# Reading a nanobody interface on a CopC domain

The surface in question is a patch of strands and neighbouring loops on a CopC domain-containing protein from Brevundimonas. A nanobody covers it with its three CDR loops and part of its framework.

Target sequence: MSAQEHAAMPAAPASGIVTVPADNAMLSAAPQTFSATFPHAMTLKSLTVTGPATDTVNVEIAASTAPQMTVTTPLPTLAPGSYSAAWTATGSDGHEMNGTVRFMVH

Starting nanobody: QVQLQESGGGLVQAGGSLRLSCAASGSIFSIDSMGWYRQAPGKQRELVAHSNSGGRTLYADSVKGRFTISRDNAKNTVYLQMNSLKPEDTAVYYCNALILGRSGRVKPYWGQGTQVTVSS

Structure prediction before any mutation:
Amino acid sequence: MSAQEHAAMPAAPASGIVTVPADNAMLSAAPQTFSATFPHAMTLKSLTVTGPATDTVNVEIAASTAPQMTVTTPLPTLAPGSYSAAWTATGSDGHEMNGTVRFMVH
Amino acid sequence: QVQLQESGGGLVQAGGSLRLSCAASGSIFSIDSMGWYRQAPGKQRELVAHSNSGGRTLYADSVKGRFTISRDNAKNTVYLQMNSLKPEDTAVYYCNALILGRSGRVKPYWGQGTQVTVSS
């Protein structure tokens, strides 16, 4: 919470999509949620969180969530390490977006 | 087949308390984490509280000091003790569980929600 919130004053990336954790965040505690704020309402379709060595965590997203400007989804428990979160999202008209966020838990 | 069943919602006066419960049942290999989200009409769904496998908790700023999440791992059950309730806490509260399957994949499960209404 607090470490994620300290990193959550991110500059908007070039895509206009803001995430928590922010890209390249250095966190003192593992984030328990992932959130993305979109320029228009979207449904998060997939989230794959990959660790640096052996910790690959695949998180399936419930498809029944209505499109929202900010989508927050829980994360499984993450040990200290470096992570990559790859996400995909779609709007109600089929507009698709994707991105990758890197962060470290120490 | 996994099901999450919430209970404990209802109508309560401002300043009052409620305790929500959510039990996970079915074919469960291992529960990683459990938590609560809420959604008021016309608003986005938001995190309320989350508890990971090690018992570390996370709370939304709006509920810190008033709400307490706890788990009974033997019963695959998560609780939300809600004290000092305010009208702005009115929402449908959804239980969430992240459940590890035998394949090593973590899958989210959601309950159908329970209504909490706080009158002034």

Numbering runs sequentially along each chain, without an antibody scheme. Every structure and binding verdict here comes from computation rather than experiment. Mutations are always in the binder, and each is judged against the best design so far.

## Trial 1

Problem: Does P108->T, in CDR3, strengthen predicted binding?

Solution: Yes, predicted binding strengthens, and the mutation is carried forward. Proline rests against the target's E60 and I61. Threonine pairs its backbone with target E60, hydrogen-bonds to the backbone of A62 and touches P74. Binder V106 also pairs with that glutamate. Proline has no backbone NH, so replacing it probably helps CDR3 lie along the target strand.

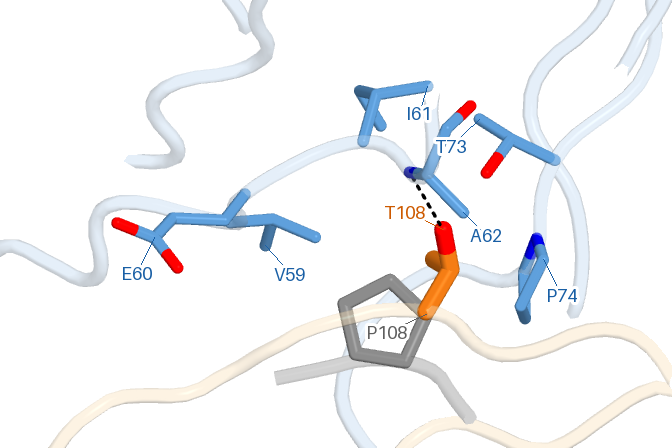
P108->T near target E60, A62 and P74, with the old side chain gray, the new one orange and target residues blue. Dashes in these pictures mark polar contacts in a single prediction; the text follows the consensus of the predictions, so the two can differ.

## Trial 2

Problem: Is the CDR2 variant L58->Q predicted to bind more strongly?

Solution: No, it is predicted to be weaker. Both side chains lean on the target's Q32, so the contacts leave the drop unexplained. Perhaps polar glutamine costs more to shield from water.

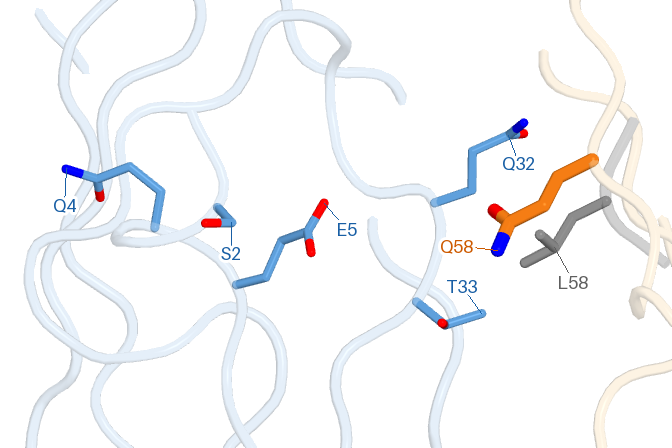
L58->Q near target Q32 and T33.

## Trial 3

Problem: What does L98->F, in CDR3, do to the complex's predicted strength?

Solution: It weakens the modelled complex. Leucine touches the target's P74 and P76, and phenylalanine adds V57, V59 and L75. But the pose shifts, and backbone hydrogen bonds to target Q32, E60 and Q68 disappear. The ring may win its extra contact by displacing the binder.

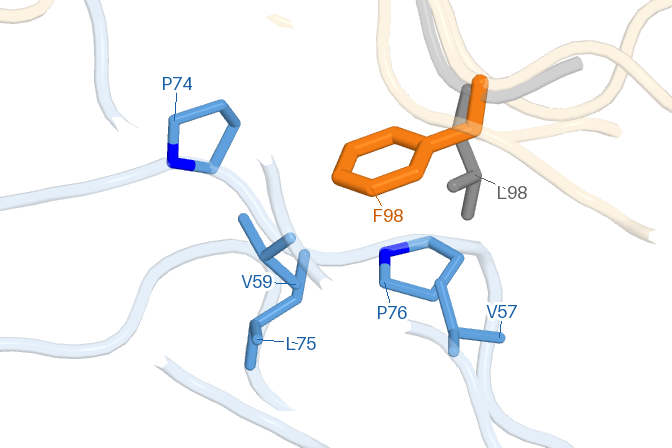
L98->F near target V57, V59 and P74 to P76, with the old binder laid onto the new pose.

## Trial 4

Problem: Does D32->M, in CDR1, improve predicted binding?

Solution: No, it makes predicted binding much worse. Aspartate touches the target's P76 and hydrogen-bonds to T77, including its backbone. With methionine, the binder cannot be placed reliably. A long, nonpolar side chain probably cannot replace those bonds.

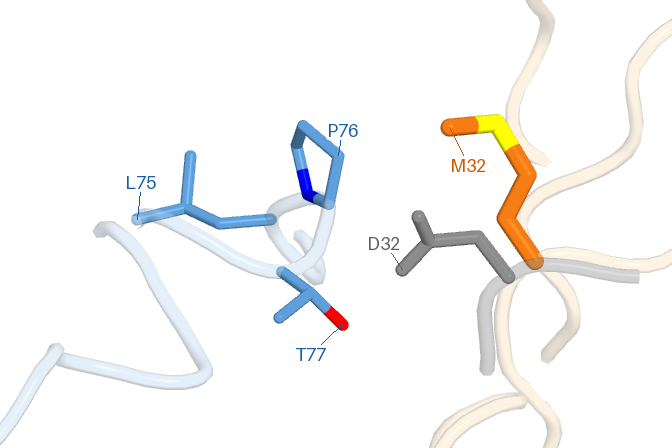
D32->M near target L75, P76 and T77.

## Trial 5

Problem: Does H50->F, in CDR2, strengthen the computed binding?

Solution: No, computed binding gets far weaker. Histidine lies against the target's Q32, whereas phenylalanine meets P74, which binder T108 no longer touches. A polar ring may suit the glutamine better, though new hydrogen bonds elsewhere make the size of the loss hard to explain.

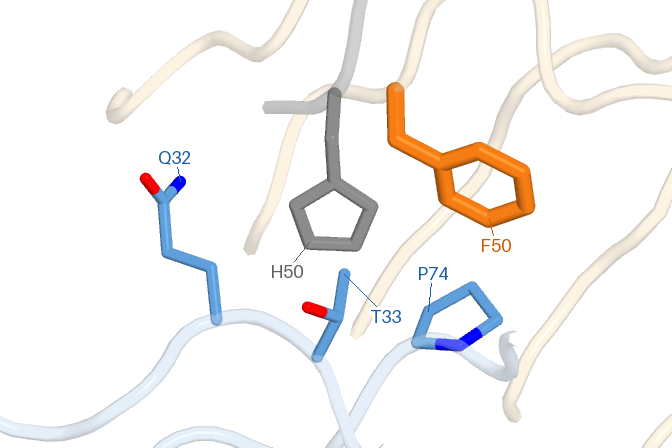
H50->F near target Q32, T33 and P74.

## Trial 6

Problem: Is the CDR2 variant L58->F expected to be a stronger binder?

Solution: No, it is expected to be much weaker. Phenylalanine keeps leucine's contact with target Q32 and adds T33. However, binder H50 and T57 lose hold of that glutamine, and binder R45 loses its hydrogen bond to target Q68. With both glutamine and phenylalanine falling short, this position seems to prefer a moderately sized nonpolar side chain.

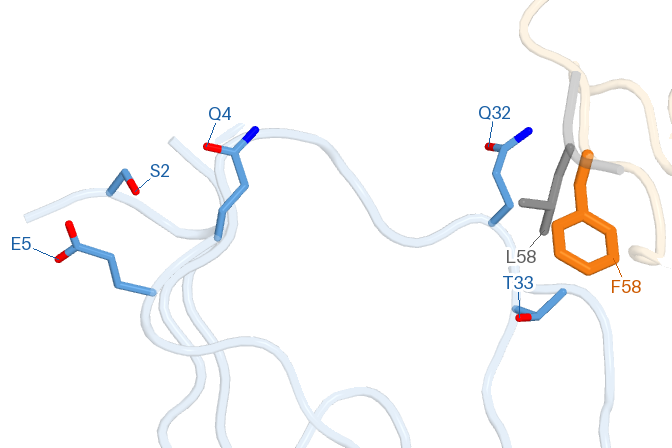
L58->F near target Q32 and T33.

## Trial 7

Problem: What does S51->D, in CDR2, do to the modelled strength of the complex?

Solution: It greatly weakens the modelled complex. Serine only grazes the target's Q32, and aspartate makes no lasting contact. Yet binder T57, V106 and T108 lose their backbone bonds to target Q32 and E60. The effect is probably indirect, with the charge unsettling the nanobody's loops.

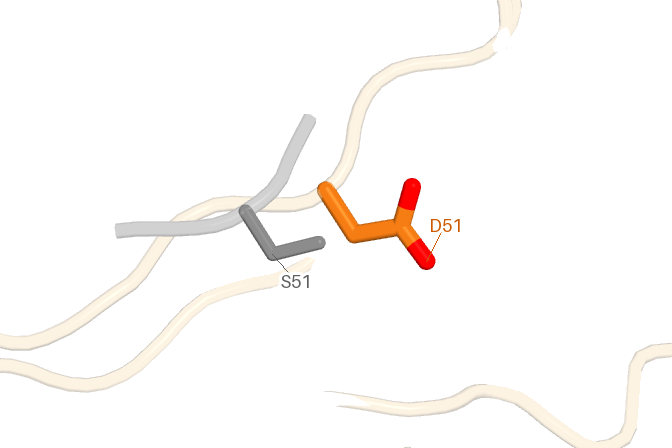
S51->D, with no target residue close enough to be drawn.

## Trial 8

Problem: Does N96->D, in CDR3, improve computed binding?

Solution: No, computed binding is far worse. Asparagine sits against the target's P74, while the aspartate variant has no dependable placement. The shapes are nearly identical, so a charge beside a nonpolar ring is the likely trouble.

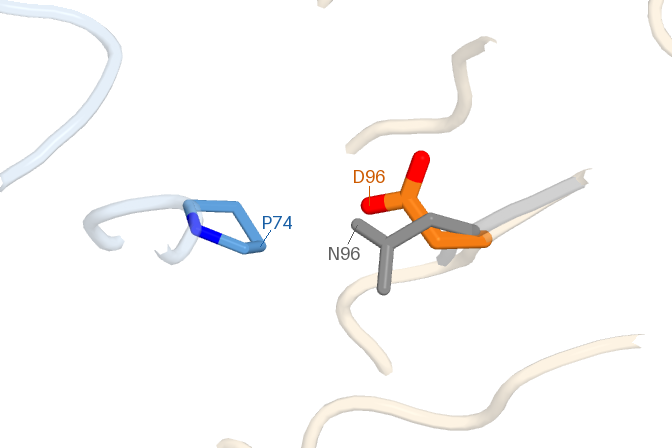
N96->D near target P74, with the variant laid onto the earlier design's pose.

## Trial 9

Problem: Does G54->R, in CDR2, strengthen predicted binding?

Solution: Yes, predicted binding strengthens, and this becomes the best design so far. Glycine has no steady partner, whereas arginine reaches the target's T77. Binder Q44 also gains a hydrogen bond to the backbone of target M69. The long side chain plausibly extends the interface while leaving its charge in water.

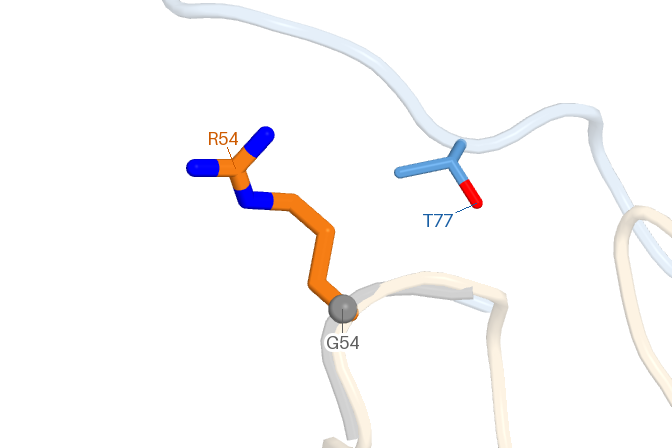
G54->R near target T77.

## Trial 10

Problem: Is the CDR3 variant K107->R predicted to be a stronger binder?

Solution: No, it is predicted to be about equivalent, so lysine stays. Both touch the target's E60, and arginine adds a salt bridge. Lysine already offers a positive charge, which may leave little to gain.

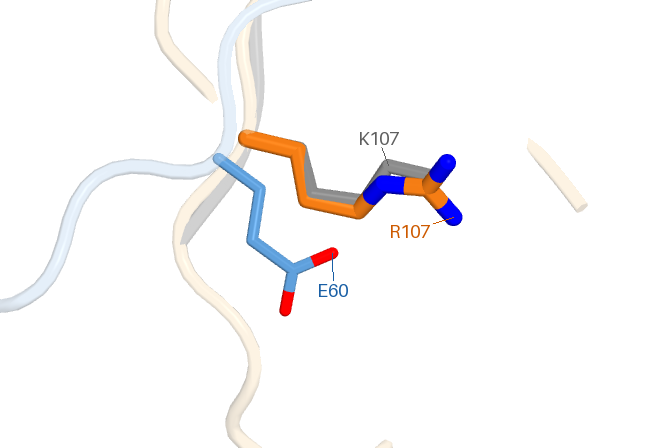
K107->R near target E60.

## Trial 11

Problem: What does D32->N, in CDR1, do to the complex's predicted strength?

Solution: Nothing notable in the prediction, so aspartate stays. Asparagine still touches the target's P76 and hydrogen-bonds to the backbone of T77, though the bond to that threonine's side chain goes. Short, polar character appears to matter more than charge.

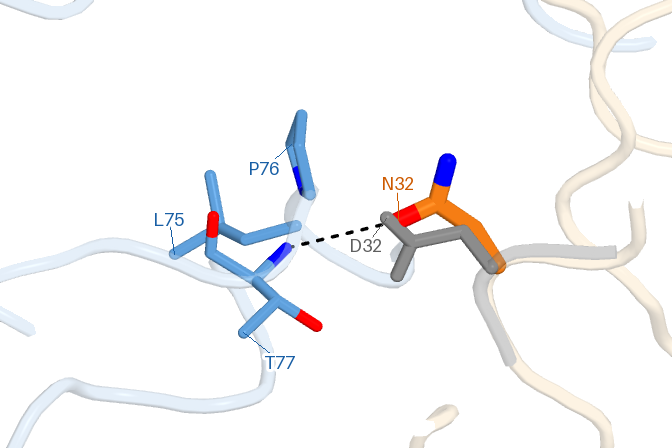
D32->N near target L75, P76 and T77.

## Trial 12

Problem: Does R54->F, in CDR2, improve modelled binding?

Solution: No, modelled binding is much worse. Phenylalanine touches the target's T77 as arginine does, but hydrogen bonds from binder Q44 to target M69 and from binder T57 to target Q32 vanish. Reaching the threonine is apparently not enough, and a flexible, polar side chain may fit better.

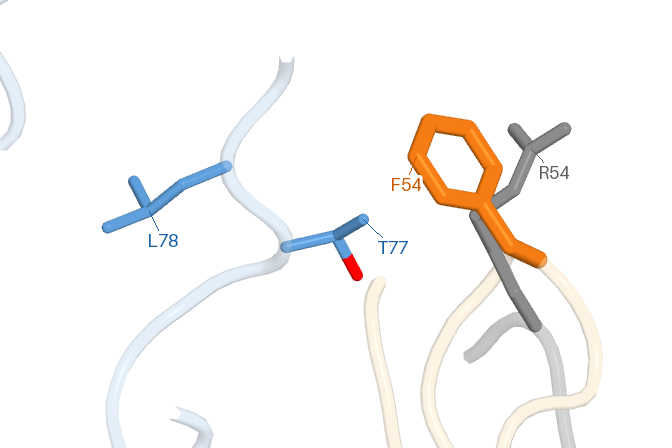
R54->F near target T77 and L78.

## Trial 13

Problem: Does K107->Q, in CDR3, strengthen the expected binding?

Solution: No, expected binding gets far weaker. Glutamine keeps the contact with target E60, while binder Q44 and T108 lose their links to target M69 and P74, respectively. Since arginine is tolerated and glutamine is not, positive charge beside the glutamate probably matters.

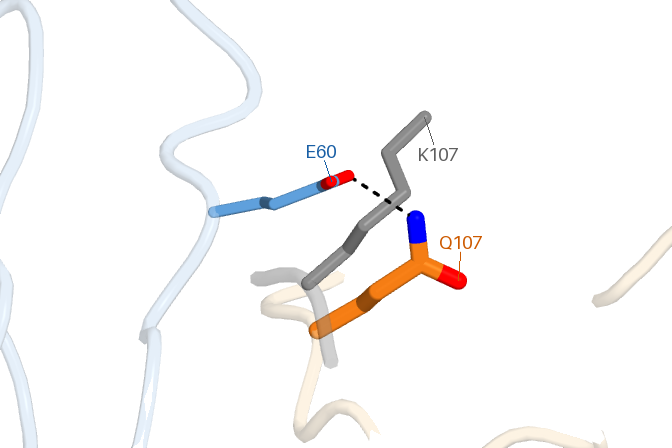
K107->Q near target E60.

## Trial 14

Problem: Is the CDR3 variant N96->G predicted to bind more strongly?

Solution: No, it is predicted to be much weaker. Glycine gives up asparagine's contact with target P74, and binder L98 leaves that proline too. Together with the aspartate result, this suggests the position needs a side chain that fills the space without a negative charge.

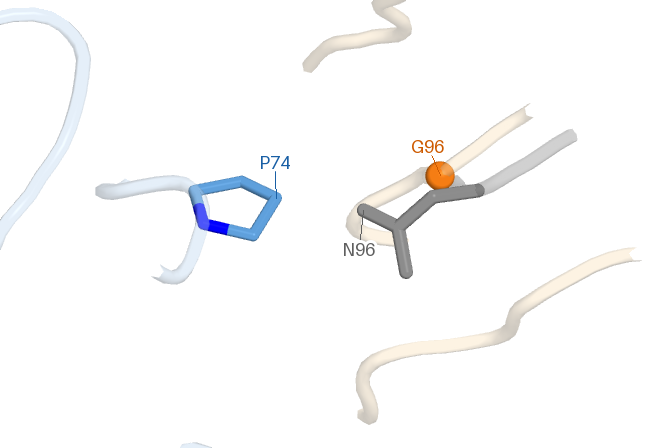
N96->G near target P74.

## Trial 15

Problem: What does N52->Y, in CDR2, do to the computed strength of the complex?

Solution: It severely weakens the computed complex. Asparagine touches and hydrogen-bonds to the target's Q32. With tyrosine, no trustworthy arrangement emerges, perhaps because the ring is too bulky for this spot.

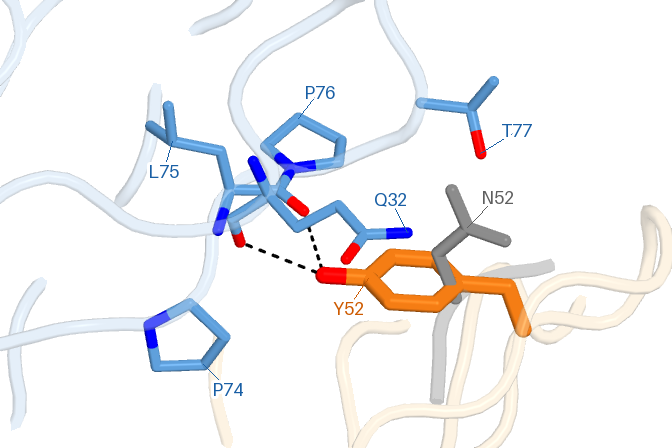
N52->Y near target Q32 and P74 to T77.

## Trial 16

Problem: Does V106->A, in CDR3, improve predicted binding?

Solution: Yes, predicted binding improves, and the mutation is kept. Valine touches the target's V57 and pairs its backbone with E60. Alanine keeps that pairing, adds another with target N58 and touches V59. Binder G104 also pairs with that asparagine, although binder R105 loses a salt bridge to target E60. The smaller side chain probably lets the backbones draw together.

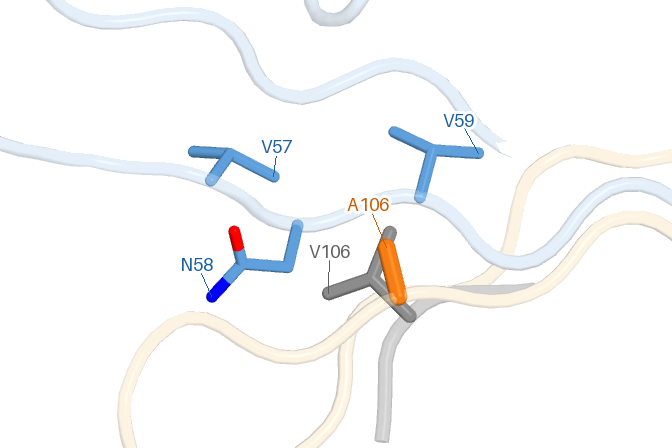
V106->A near target V57, N58 and V59.

## Trial 17

Problem: Does S53->E, in CDR2, strengthen modelled binding?

Solution: No, modelled binding stays about the same, and serine remains. Serine hydrogen-bonds to the target's T77, which glutamate only brushes, and binder R54 loses contact there too. A new hydrogen bond from binder N52 to target Q32 may compensate.

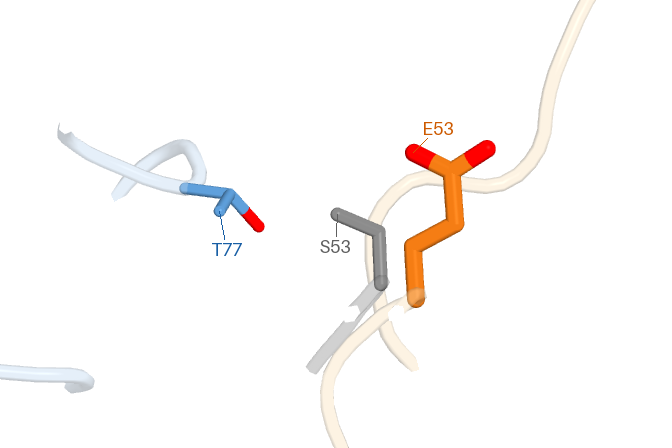
S53->E near target T77.

## Trial 18

Problem: Is the CDR1 variant D32->V expected to be a stronger binder?

Solution: No, it is expected to be weaker. Valine keeps the contact with target P76 but loses aspartate's hydrogen bonds to T77, and binder S53 loses its own. Aspartate and asparagine fare better than valine and methionine, which points to the bond with that threonine's backbone.

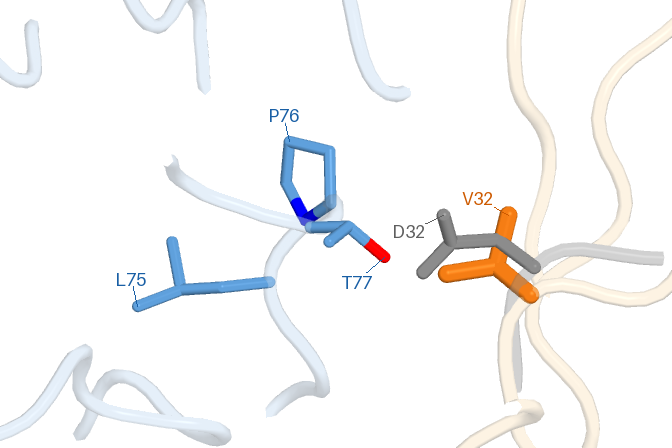
D32->V near target L75, P76 and T77.

## Trial 19

Problem: What does L98->F do to predicted strength, now that the binder carries R54 and A106?

Solution: It weakens the predicted complex, this time greatly. Phenylalanine keeps leucine's contacts with target P74, L75 and P76 and adds V59. Binder K107 gains a salt bridge to target E60, while binder Q44 loses its bond to target M69. These contacts hardly explain so large a drop, but losses in both backgrounds suggest the ring is too big.

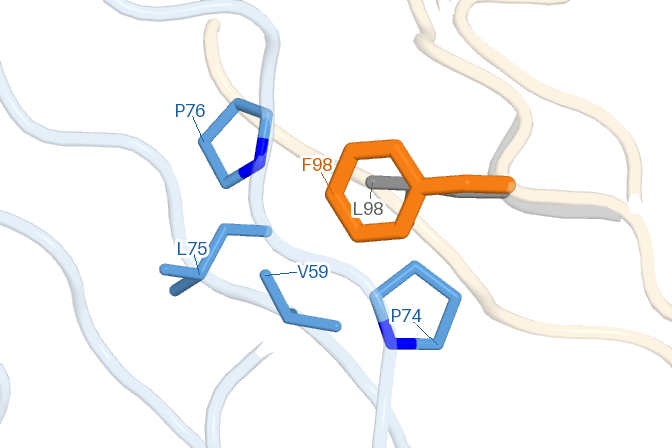
L98->F near target V59 and P74 to P76.

## What this target wants

The best design overall combines P108->T, G54->R and V106->A. It is predicted to bind far better than the start, with a confidently modelled interface.

Final nanobody: QVQLQESGGGLVQAGGSLRLSCAASGSIFSIDSMGWYRQAPGKQRELVAHSNSRGRTLYADSVKGRFTISRDNAKNTVYLQMNSLKPEDTAVYYCNALILGRSGRAKTYWGQGTQVTVSS

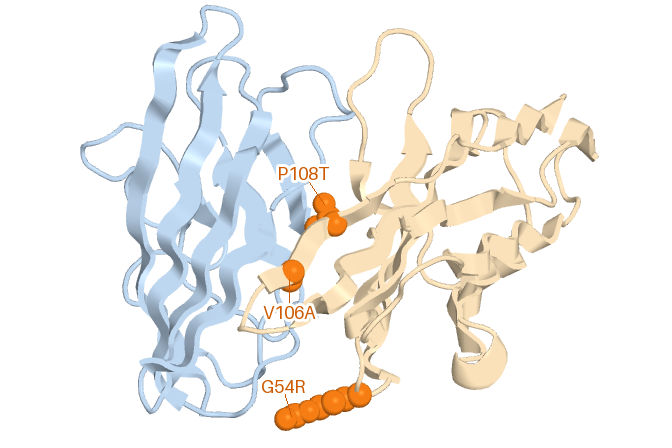
The whole final complex, with the target pale blue, the binder pale orange and side chains that differ from the start as orange spheres.

The predictions favor a CDR3 that pairs its backbone with target N58 and E60. That means a small side chain at binder 106, threonine over proline at 108, and lysine or arginine at 107.

Around target P74 to T77, they favor leucine at binder 98, asparagine at 96, aspartate or asparagine at 32, and arginine at 54. Around target Q32, they favor keeping binder H50, S51, N52 and L58.

They disfavor phenylalanine or tyrosine wherever these are tried, aspartate at binder 51 or 96, glycine at 96, nonpolar residues at 32, and glutamine at 58 or 107. On this surface, the modelled gains come mainly with better backbone pairing, and extra contact from a bulky ring does not pay.